Q: The target is a SAM domain-containing protein from Pleosporales, with this sequence: MSFRALPQSADRKTLFAKLGLNDQVHRLMLEEAARSRDRLSIDPQNLTPHAKSNARVAQPYKWDQLSEMAKYSAQKDLAKYASEYTKPYYEQGWWTNGDNEENWVARWYLWHSFRYRDNRDNRGQVCE

The starting binder is a nanobody: QVQLQQSGGGLVQAGGSLRLSCAASGRTANRISVGWFRQAPGKEREFVGGISLRTSFTTYADSVRGRFTISRDDAKATVYLQMNSLKPEDTAVYYCATGRFGLYGRREEGFDIWGQGTQVTVSS

Here is the predicted structure of the unmutated complex.
């Protein structure tokens, strides 16, 4: 298996295989990520400049409205303050691409937390 | 580019202790982890333990857990492997390595820069 960061869009099966996850730990990580999502989604300082200038943008903010700086900071905090049960899995996620330090495990859970919230809020839309 | 210089090996009696050092020089900004590996003659290189440079999280192979400890000194850009209660089966060439990834699966493929190796010999 290639030693690479998974993209945030990787499916659950690929994530589990790469990290050695089970359902119990996965649920704990989802809970941690949901709390991080909620904090990230309410602070207007986390918005992109474009989103800040748009009067129609409202809380809770969507993933594409948030700056990469805010997303990176949230990923770092999620991994840093993870519980004893989830921390070993987040520790597998640290990497550098060029000058940037990122955590692809934390990013996966954070992005999917937004996706879950936003798809559940869209009545009549089939979840993908 | 980063370079790793190892030191601290040698001959020791069973039950004794050694501390290995792994000093980094050059560009270290993109280094995420340090792993320790060892290779006995005629055997595959195996993971001993590692430390996250991001969080100081450590992990160890079962065969050394409780006997070996990894620590770091940021001012000296050095990672240490403290080896206590040494056994003859710990005899090997020990390598430190650093990578751009976390301690994924304790696998050497996550480490792209390696130290030169240090012999540790434990006599009965």
């Amino acid at each position: 298996m290639s030693f690479r960061a998974l993209p945030q869009s990787a499916d659950r099966k690929t994530l589990f295989a790469k990290l050695g996850l089970n359902d119990q730990v996965h649920r704990l990580m989802l809970e941690e990520a949901a709390r991080s999502r909620d904090r990230l989604s309410i602070d207007p300082q986390n918005l992109t400049p474009h989103a800040k200038s748009n009067a129609r943008v409202a809380q809770p903010y969507k993933w594409d409205q948030l700056s990469e700086m805010a997303k990176y900071s949230a990923q770092k905090d999620l991994a840093k303050y993870a519980s004893e049960y989830t921390k070993p899995y987040y520790e597998q996620g640290w990497w550098t691409n060029g000058d940037n330090e990122e955590n692809w495990v934390a990013r996966w859970y954070l992005w999917h937390s937004f996706r879950y919230r936003d798809n559940r809020d869209n009545r009549g839309q089939v979840c993908e | 580019q980063v370079q790793l210089q190892q030191s601290g090996g040698g001959l020791v009696q069973a039950g004794g202790s050694l501390r290995l050092s792994c000093a980094a020089s050059g560009r270290t900004a993109n280094r995420i982890s340090v792993g320790w590996f060892r290779q006995a003659p005629g055997k595959e290189r195996e993971f001993v333990g590692g430390i996250s440079l991001r969080t100081s999280f450590t992990t160890y192979a079962d065969s050394v857990r409780g006997r070996f400890t990894i620590s770091r000194d940021d001012a000296k850009a050095t990672v240490y492997l403290q080896m206590n209660s040494l056994k003859p089966e710990d005899t090997a060439v020990y390598y430190c390595a650093t990578g751009r990834f976390g301690l994924y699966g304790r696998r050497e493929e996550g480490f792209d820069i390696w130290g030169q190796g240090t012999q540790v010999t434990v006599s009965s």

A: The structures and outcomes that follow are all computed predictions, with no binding measured.

Q: What is the expected outcome of mutating the binder's Ile32 to Phe and Phe57 to Tyr?

A: Probably improved binding, so this design becomes the incumbent, the one to build on and beat. The starting nanobody has no reliable placement on the target. Now Phe32, in CDR1, rests against target strand residues Trp94, Trp95, Thr96 and Glu101, while Tyr57, in CDR2, meets helix residues Lys87, Pro88 and Glu91. An aromatic ring plausibly suits the tryptophans, but neither mutation can take sole credit.

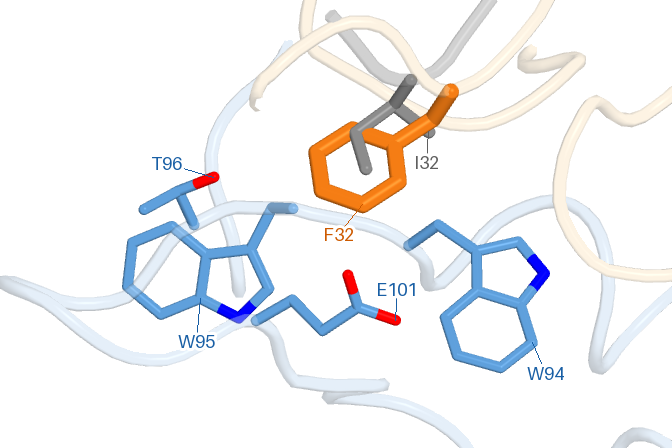
Ile32 to Phe, with the old side chain gray, the new one orange, and target Trp94, Trp95, Thr96 and Glu101 blue. Dashes in these pictures mark polar contacts in a single prediction; some don't hold up in repeat predictions, and the text doesn't count them.

Q: Would Phe101 to Tyr help or hurt the interaction?

A: Help, according to the prediction, and it is kept. This CDR3 ring stays against target Phe3 and Trp95 but leaves Arg4, while binder Thr55 gains contact with target Lys80. The added hydroxyl has no evident partner, so the cause is unclear.

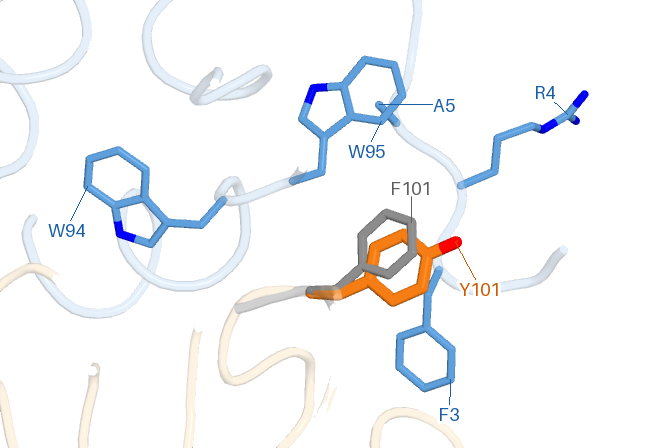
Phe101 to Tyr, with target Phe3, Arg4 and Trp95.

Q: Do Thr55 to Arg and Tyr57 to Phe bring stronger binding than the incumbent's?

A: No, predicted binding weakens greatly, and both are dropped. Thr55 touches target Lys80 and hydrogen-bonds to Glu91; arginine instead reaches Trp94 and forms a salt bridge with Glu101. Phe57 only grazes target Glu91. The binder shifts, gaining hydrogen bonds to target Thr96 but losing, among other contacts, the bond from its Ser52 to Glu91. The new contacts apparently cannot replace the hold on the helix.

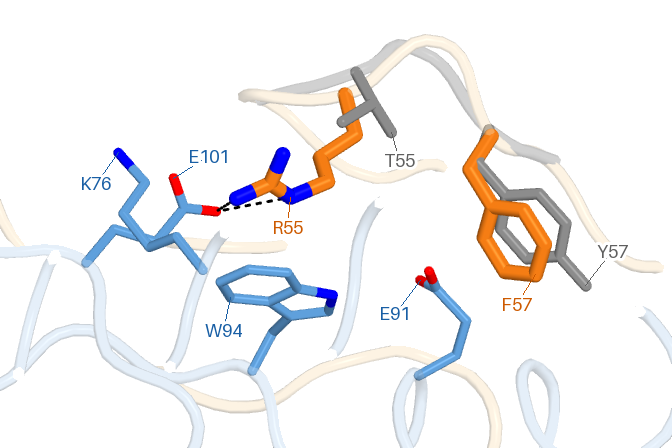
Thr55 to Arg and Tyr57 to Phe, with the old binder laid onto the new pose beside target Glu91, Trp94 and Glu101.

Q: Where do Phe32 to Leu and Gly110 to Asp belong: stronger binder, weaker binder or no change?

A: Much weaker binder, as modelled, so the incumbent stays. Its Phe32 lies against target Trp94, Trp95 and Glu101, and its Gly110 brushes Phe3; the variant has no dependable pose. Losing the ring or putting a charge beside Phe3 could each be responsible.

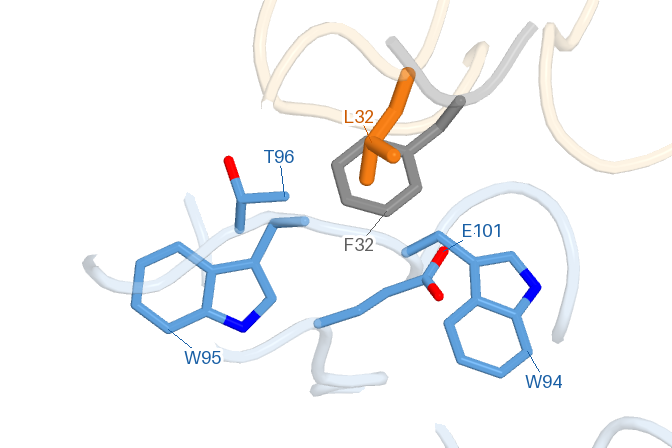
Phe32 to Leu, with target Trp94, Trp95 and Glu101.

Q: What should we expect from Asn30 to Arg with Gly110 to Ala?

A: Probably improved binding, and both join the incumbent. Asn30 hardly reaches target Thr96, whereas arginine lies along it, hydrogen-bonds to the Gly98 backbone and forms a salt bridge with Asp99. Ala110 turns a glancing contact with target Phe3 into packing. Charge pairing and the added methyl may both contribute.

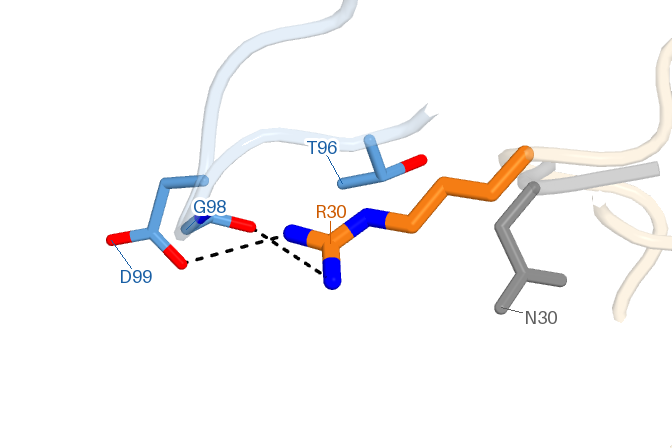
Asn30 to Arg, with target Thr96, Gly98 and Asp99.

Q: Would Arg100 to Tyr with Gly102 to Ala help or hurt?

A: Hurt badly, in the prediction, and neither is kept. Arg100 only skims target Trp94 and Trp95, while Gly102 makes a backbone-to-backbone hydrogen bond with Trp94. The variant cannot be placed with confidence. Such a close approach may leave no room for a methyl, though this step does not separate the mutations.

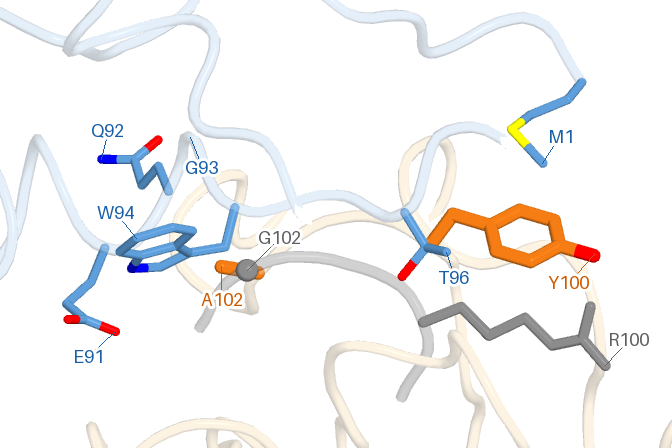
Gly102 to Ala and Arg100 to Tyr, with target Glu91, Gln92, Trp94 and Thr96.

Q: Do Ser56 to Asp and Tyr104 to Trp strengthen binding over the incumbent?

A: Yes, stronger binding is predicted, and both carry forward. In CDR3, Trp104 keeps tyrosine's contacts with target Phe3 and Gln92, including a hydrogen bond to the Gln92 backbone, and adds Met1 and Lys18. Binder position 56 has no consistent contact before or after. The larger ring is the likelier contributor, but it is not tested alone.

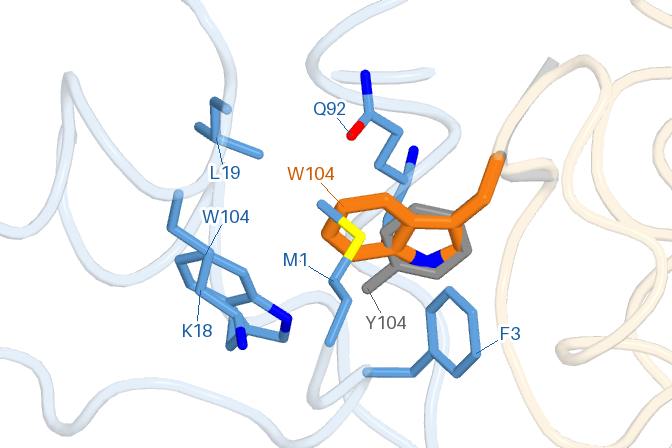
Tyr104 to Trp, with target Met1, Phe3, Lys18 and Gln92.

Q: Stronger, weaker or unchanged with Ser52 to Phe and Thr55 to Ser?

A: Far weaker, by prediction, so the incumbent stands. Both original CDR2 residues hydrogen-bond to target Glu91, and Thr55 also sits against Ala79 and Lys80. No convincing pose remains. Phenylalanine replaces a hydroxyl with bulk, and serine lacks threonine's methyl; either might spoil the fit.

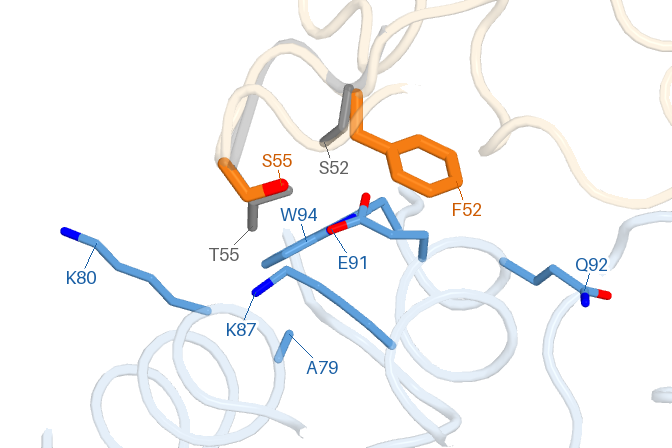
Thr55 to Ser and Ser52 to Phe, with the variant laid onto the earlier pose beside target Ala79, Lys80 and Glu91.

Q: What is the expected result of Gly102 to Tyr with Trp104 to Ser?

A: Probably greatly diminished binding, and the pair is discarded. The variant lacks a reliable placement. Serine is too small to span target Met1, Phe3, Lys18 and Gln92 as tryptophan does, and tyrosine may crowd the backbone bond to target Trp94.

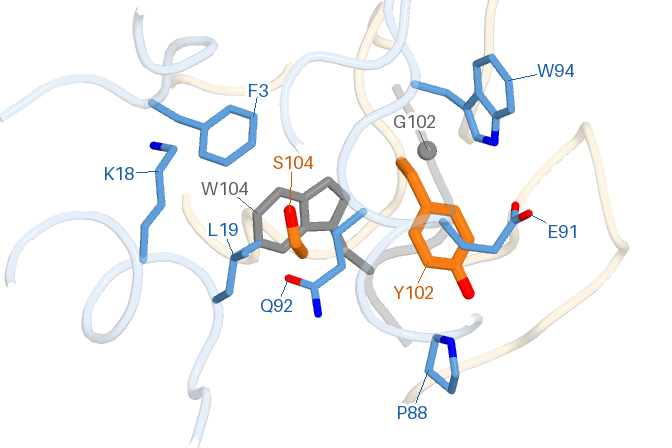
Trp104 to Ser and Gly102 to Tyr, with target Phe3, Lys18, Gln92 and Trp94.

Q: Would Arg30 to Gln and Gly102 to Trp help or hurt?

A: They are predicted to hurt severely, leaving the incumbent in place. Neutral glutamine cannot reproduce Arg30's salt bridge with target Asp99, and tryptophan adds bulk where Gly102 meets target Trp94. With no trustworthy pose, the blame cannot be divided.

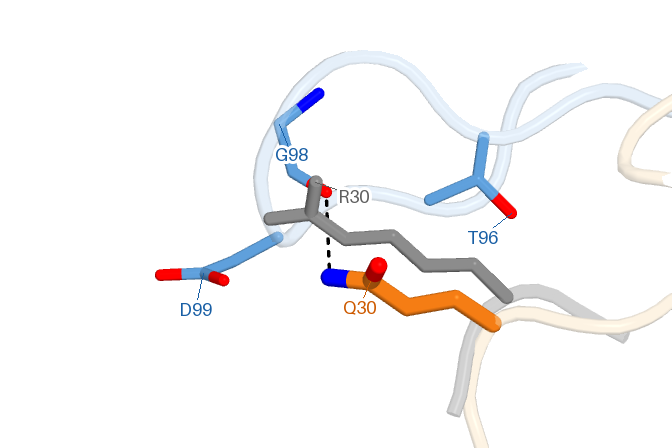
Arg30 to Gln, with target Thr96, Gly98 and Asp99.

Q: Does Gly102 to Asp alone give stronger binding?

A: No, computed binding weakens sharply, and glycine stays. This mutation by itself leaves the binder without a credible pose. Since small, aromatic and acidic replacements all appear in losing designs, the backbone pairing with target Trp94 probably needs glycine's size or flexibility.

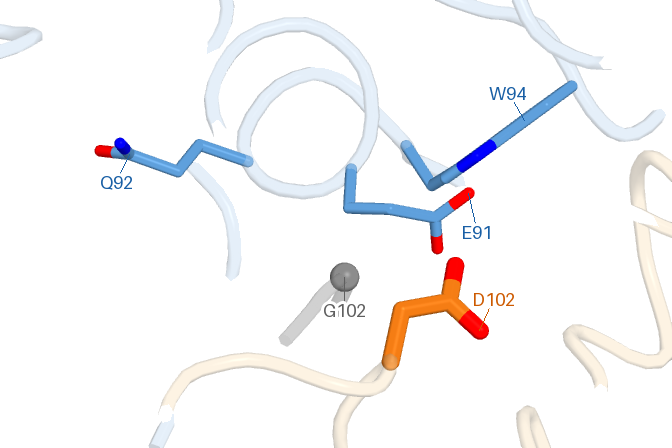
Gly102 to Asp, with target Glu91, Gln92 and Trp94.

Q: How would you class Tyr57 to Ile with Gly102 to Tyr: stronger, weaker or unchanged?

A: Much weaker in the model, so neither is adopted. Tyr57's ring covers target Lys87, Pro88 and Glu91, which branched isoleucine may do poorly. But the variant has no clear placement, and losing the glycine beside target Trp94 could suffice to explain that.

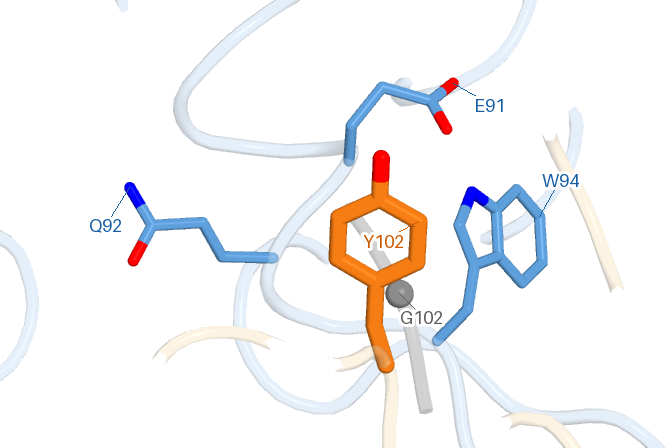
Gly102 to Tyr, with target Glu91, Gln92 and Trp94.

Q: What is the expected effect of Thr55 to Lys?

A: Probably a large loss of binding, so threonine remains. It nestles against target Ala79 and Lys80 while hydrogen-bonding to Glu91; with lysine, no dependable pose emerges. As with arginine earlier, a long positive side chain seems ill suited to this spot beside Lys80, despite the nearby glutamate.

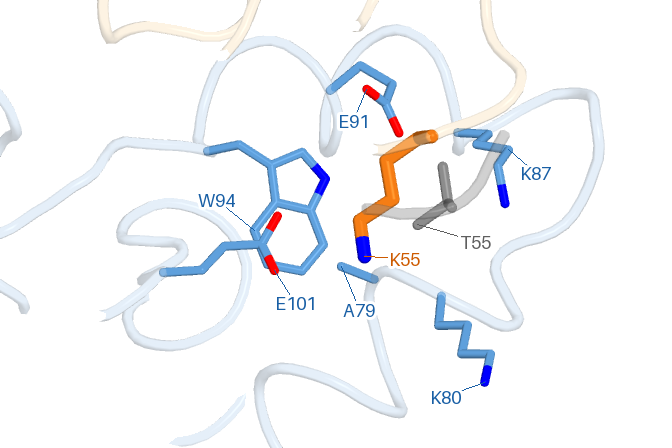
Thr55 to Lys, with target Ala79, Lys80, Lys87 and Glu91.

Q: Would Arg54 to Asn with Trp104 to Tyr help or hurt?

A: Hurt greatly, the model suggests, and both are rejected. Asn54 still touches target Trp94, but has only a hydrogen bond to Glu101 where arginine has a salt bridge. Tyr104 gives up target Met1, Lys18 and the bond to the Gln92 backbone. Binder Arg30 also leaves target Thr96 and Asp99 to pair with Glu101. These losses may add up.

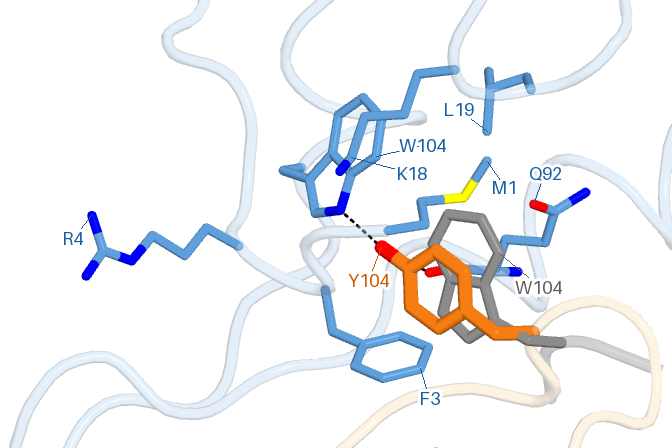
Binder Trp104 to Tyr, with target Met1, Phe3, Lys18 and Gln92.

Q: Do Phe32 to Ile and Ala110 to Gly improve on the incumbent?

A: No, predicted binding falls steeply, and the incumbent holds. Restoring these starting residues removes the ring against target Trp94 and Trp95 and the methyl against Phe3. The placement becomes uncertain, suggesting that the other gains depend on at least one of them.

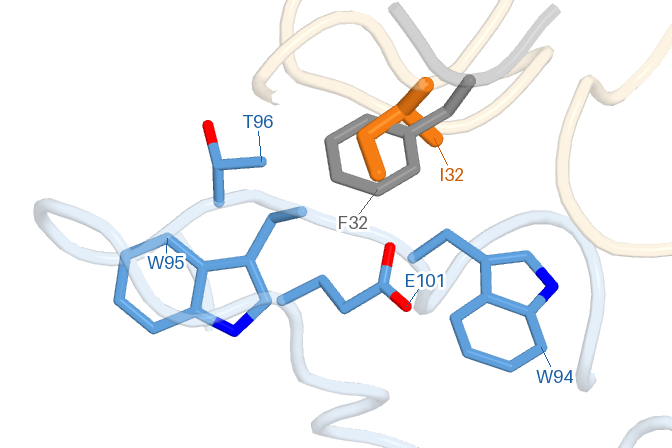
Phe32 to Ile, with target Trp94, Trp95 and Glu101.

Q: Is the binder stronger, weaker or unchanged with Arg100 to Gly and Leu103 to Gln?

A: Far weaker, as computed, and the step is abandoned. Arg100 has only marginal target contact, and Leu103 bonds to target Glu91 backbone to backbone, which glutamine could also do. The contacts therefore do not explain why no reliable pose remains; altered CDR3 shape is one possibility.

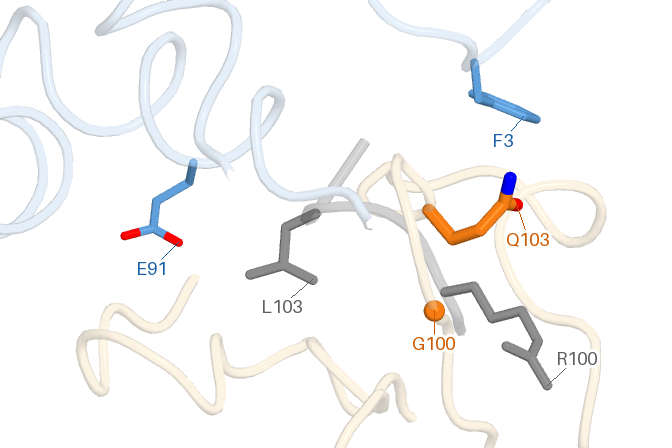
Leu103 to Gln and Arg100 to Gly, with the variant laid onto the earlier pose beside target Phe3 and Glu91.

Q: What outcome is expected for Phe32 to Arg?

A: Probably much diminished binding, so phenylalanine stays. Exchanging its ring, which lies against target Trp94, Trp95 and Glu101, for a flexible charged chain leaves no convincing pose. Together with the leucine and isoleucine variants, this suggests that the patch prefers a flat aromatic partner.

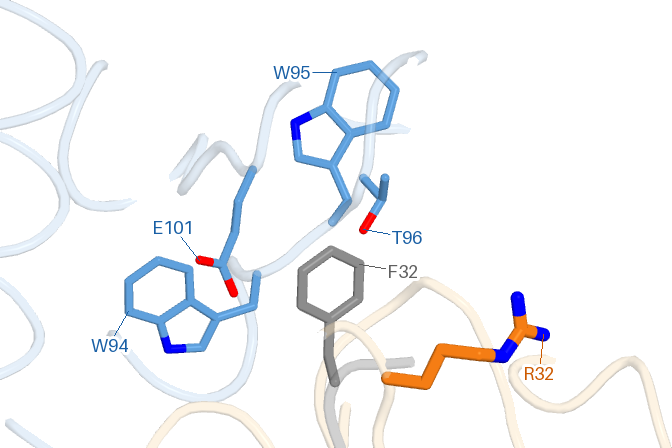
Phe32 to Arg, with target Trp94, Trp95 and Glu101.

Q: Which design comes out best overall?

A: The one carrying Asn30 to Arg, Ile32 to Phe, Ser56 to Asp, Phe57 to Tyr, Phe101 to Tyr, Tyr104 to Trp and Gly110 to Ala. It has a confidently modelled interface and is predicted to bind far better than the start.

Its sequence is: QVQLQQSGGGLVQAGGSLRLSCAASGRTARRFSVGWFRQAPGKEREFVGGISLRTDYTTYADSVRGRFTISRDDAKATVYLQMNSLKPEDTAVYYCATGRYGLWGRREEAFDIWGQGTQVTVSS

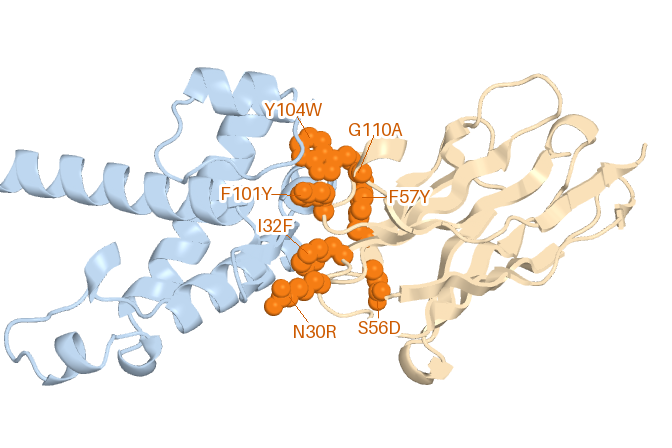
The whole final complex, with the target pale blue, the binder pale orange and side chains that differ from the start as orange spheres.

Q: What does this target want from a binder?

A: The predictions favor aromatic rings on three patches: binder Phe32 against target Trp94 and Trp95, binder Tyr57 on the helix around Pro88, and binder Tyr101 and Trp104 around target Phe3. The binder's Arg107, Glu109 and small Ala110 also border Phe3.

They favor compact hydroxyl side chains at binder Ser52 and Thr55 for target Glu91, and arginines at binder positions 30 and 54 for target Asp99 and Glu101, respectively. Binder Gly102 and Leu103 supply backbone bonds to target Trp94 and Glu91.

The clearest things to avoid are arginine at binder position 32, lysine at 55 and aspartate at 102. Paired mutations also warn, less directly, against other side chains at 102, aliphatic residues at 32, bulk at 52, smaller residues at 104 and replacing Arg100.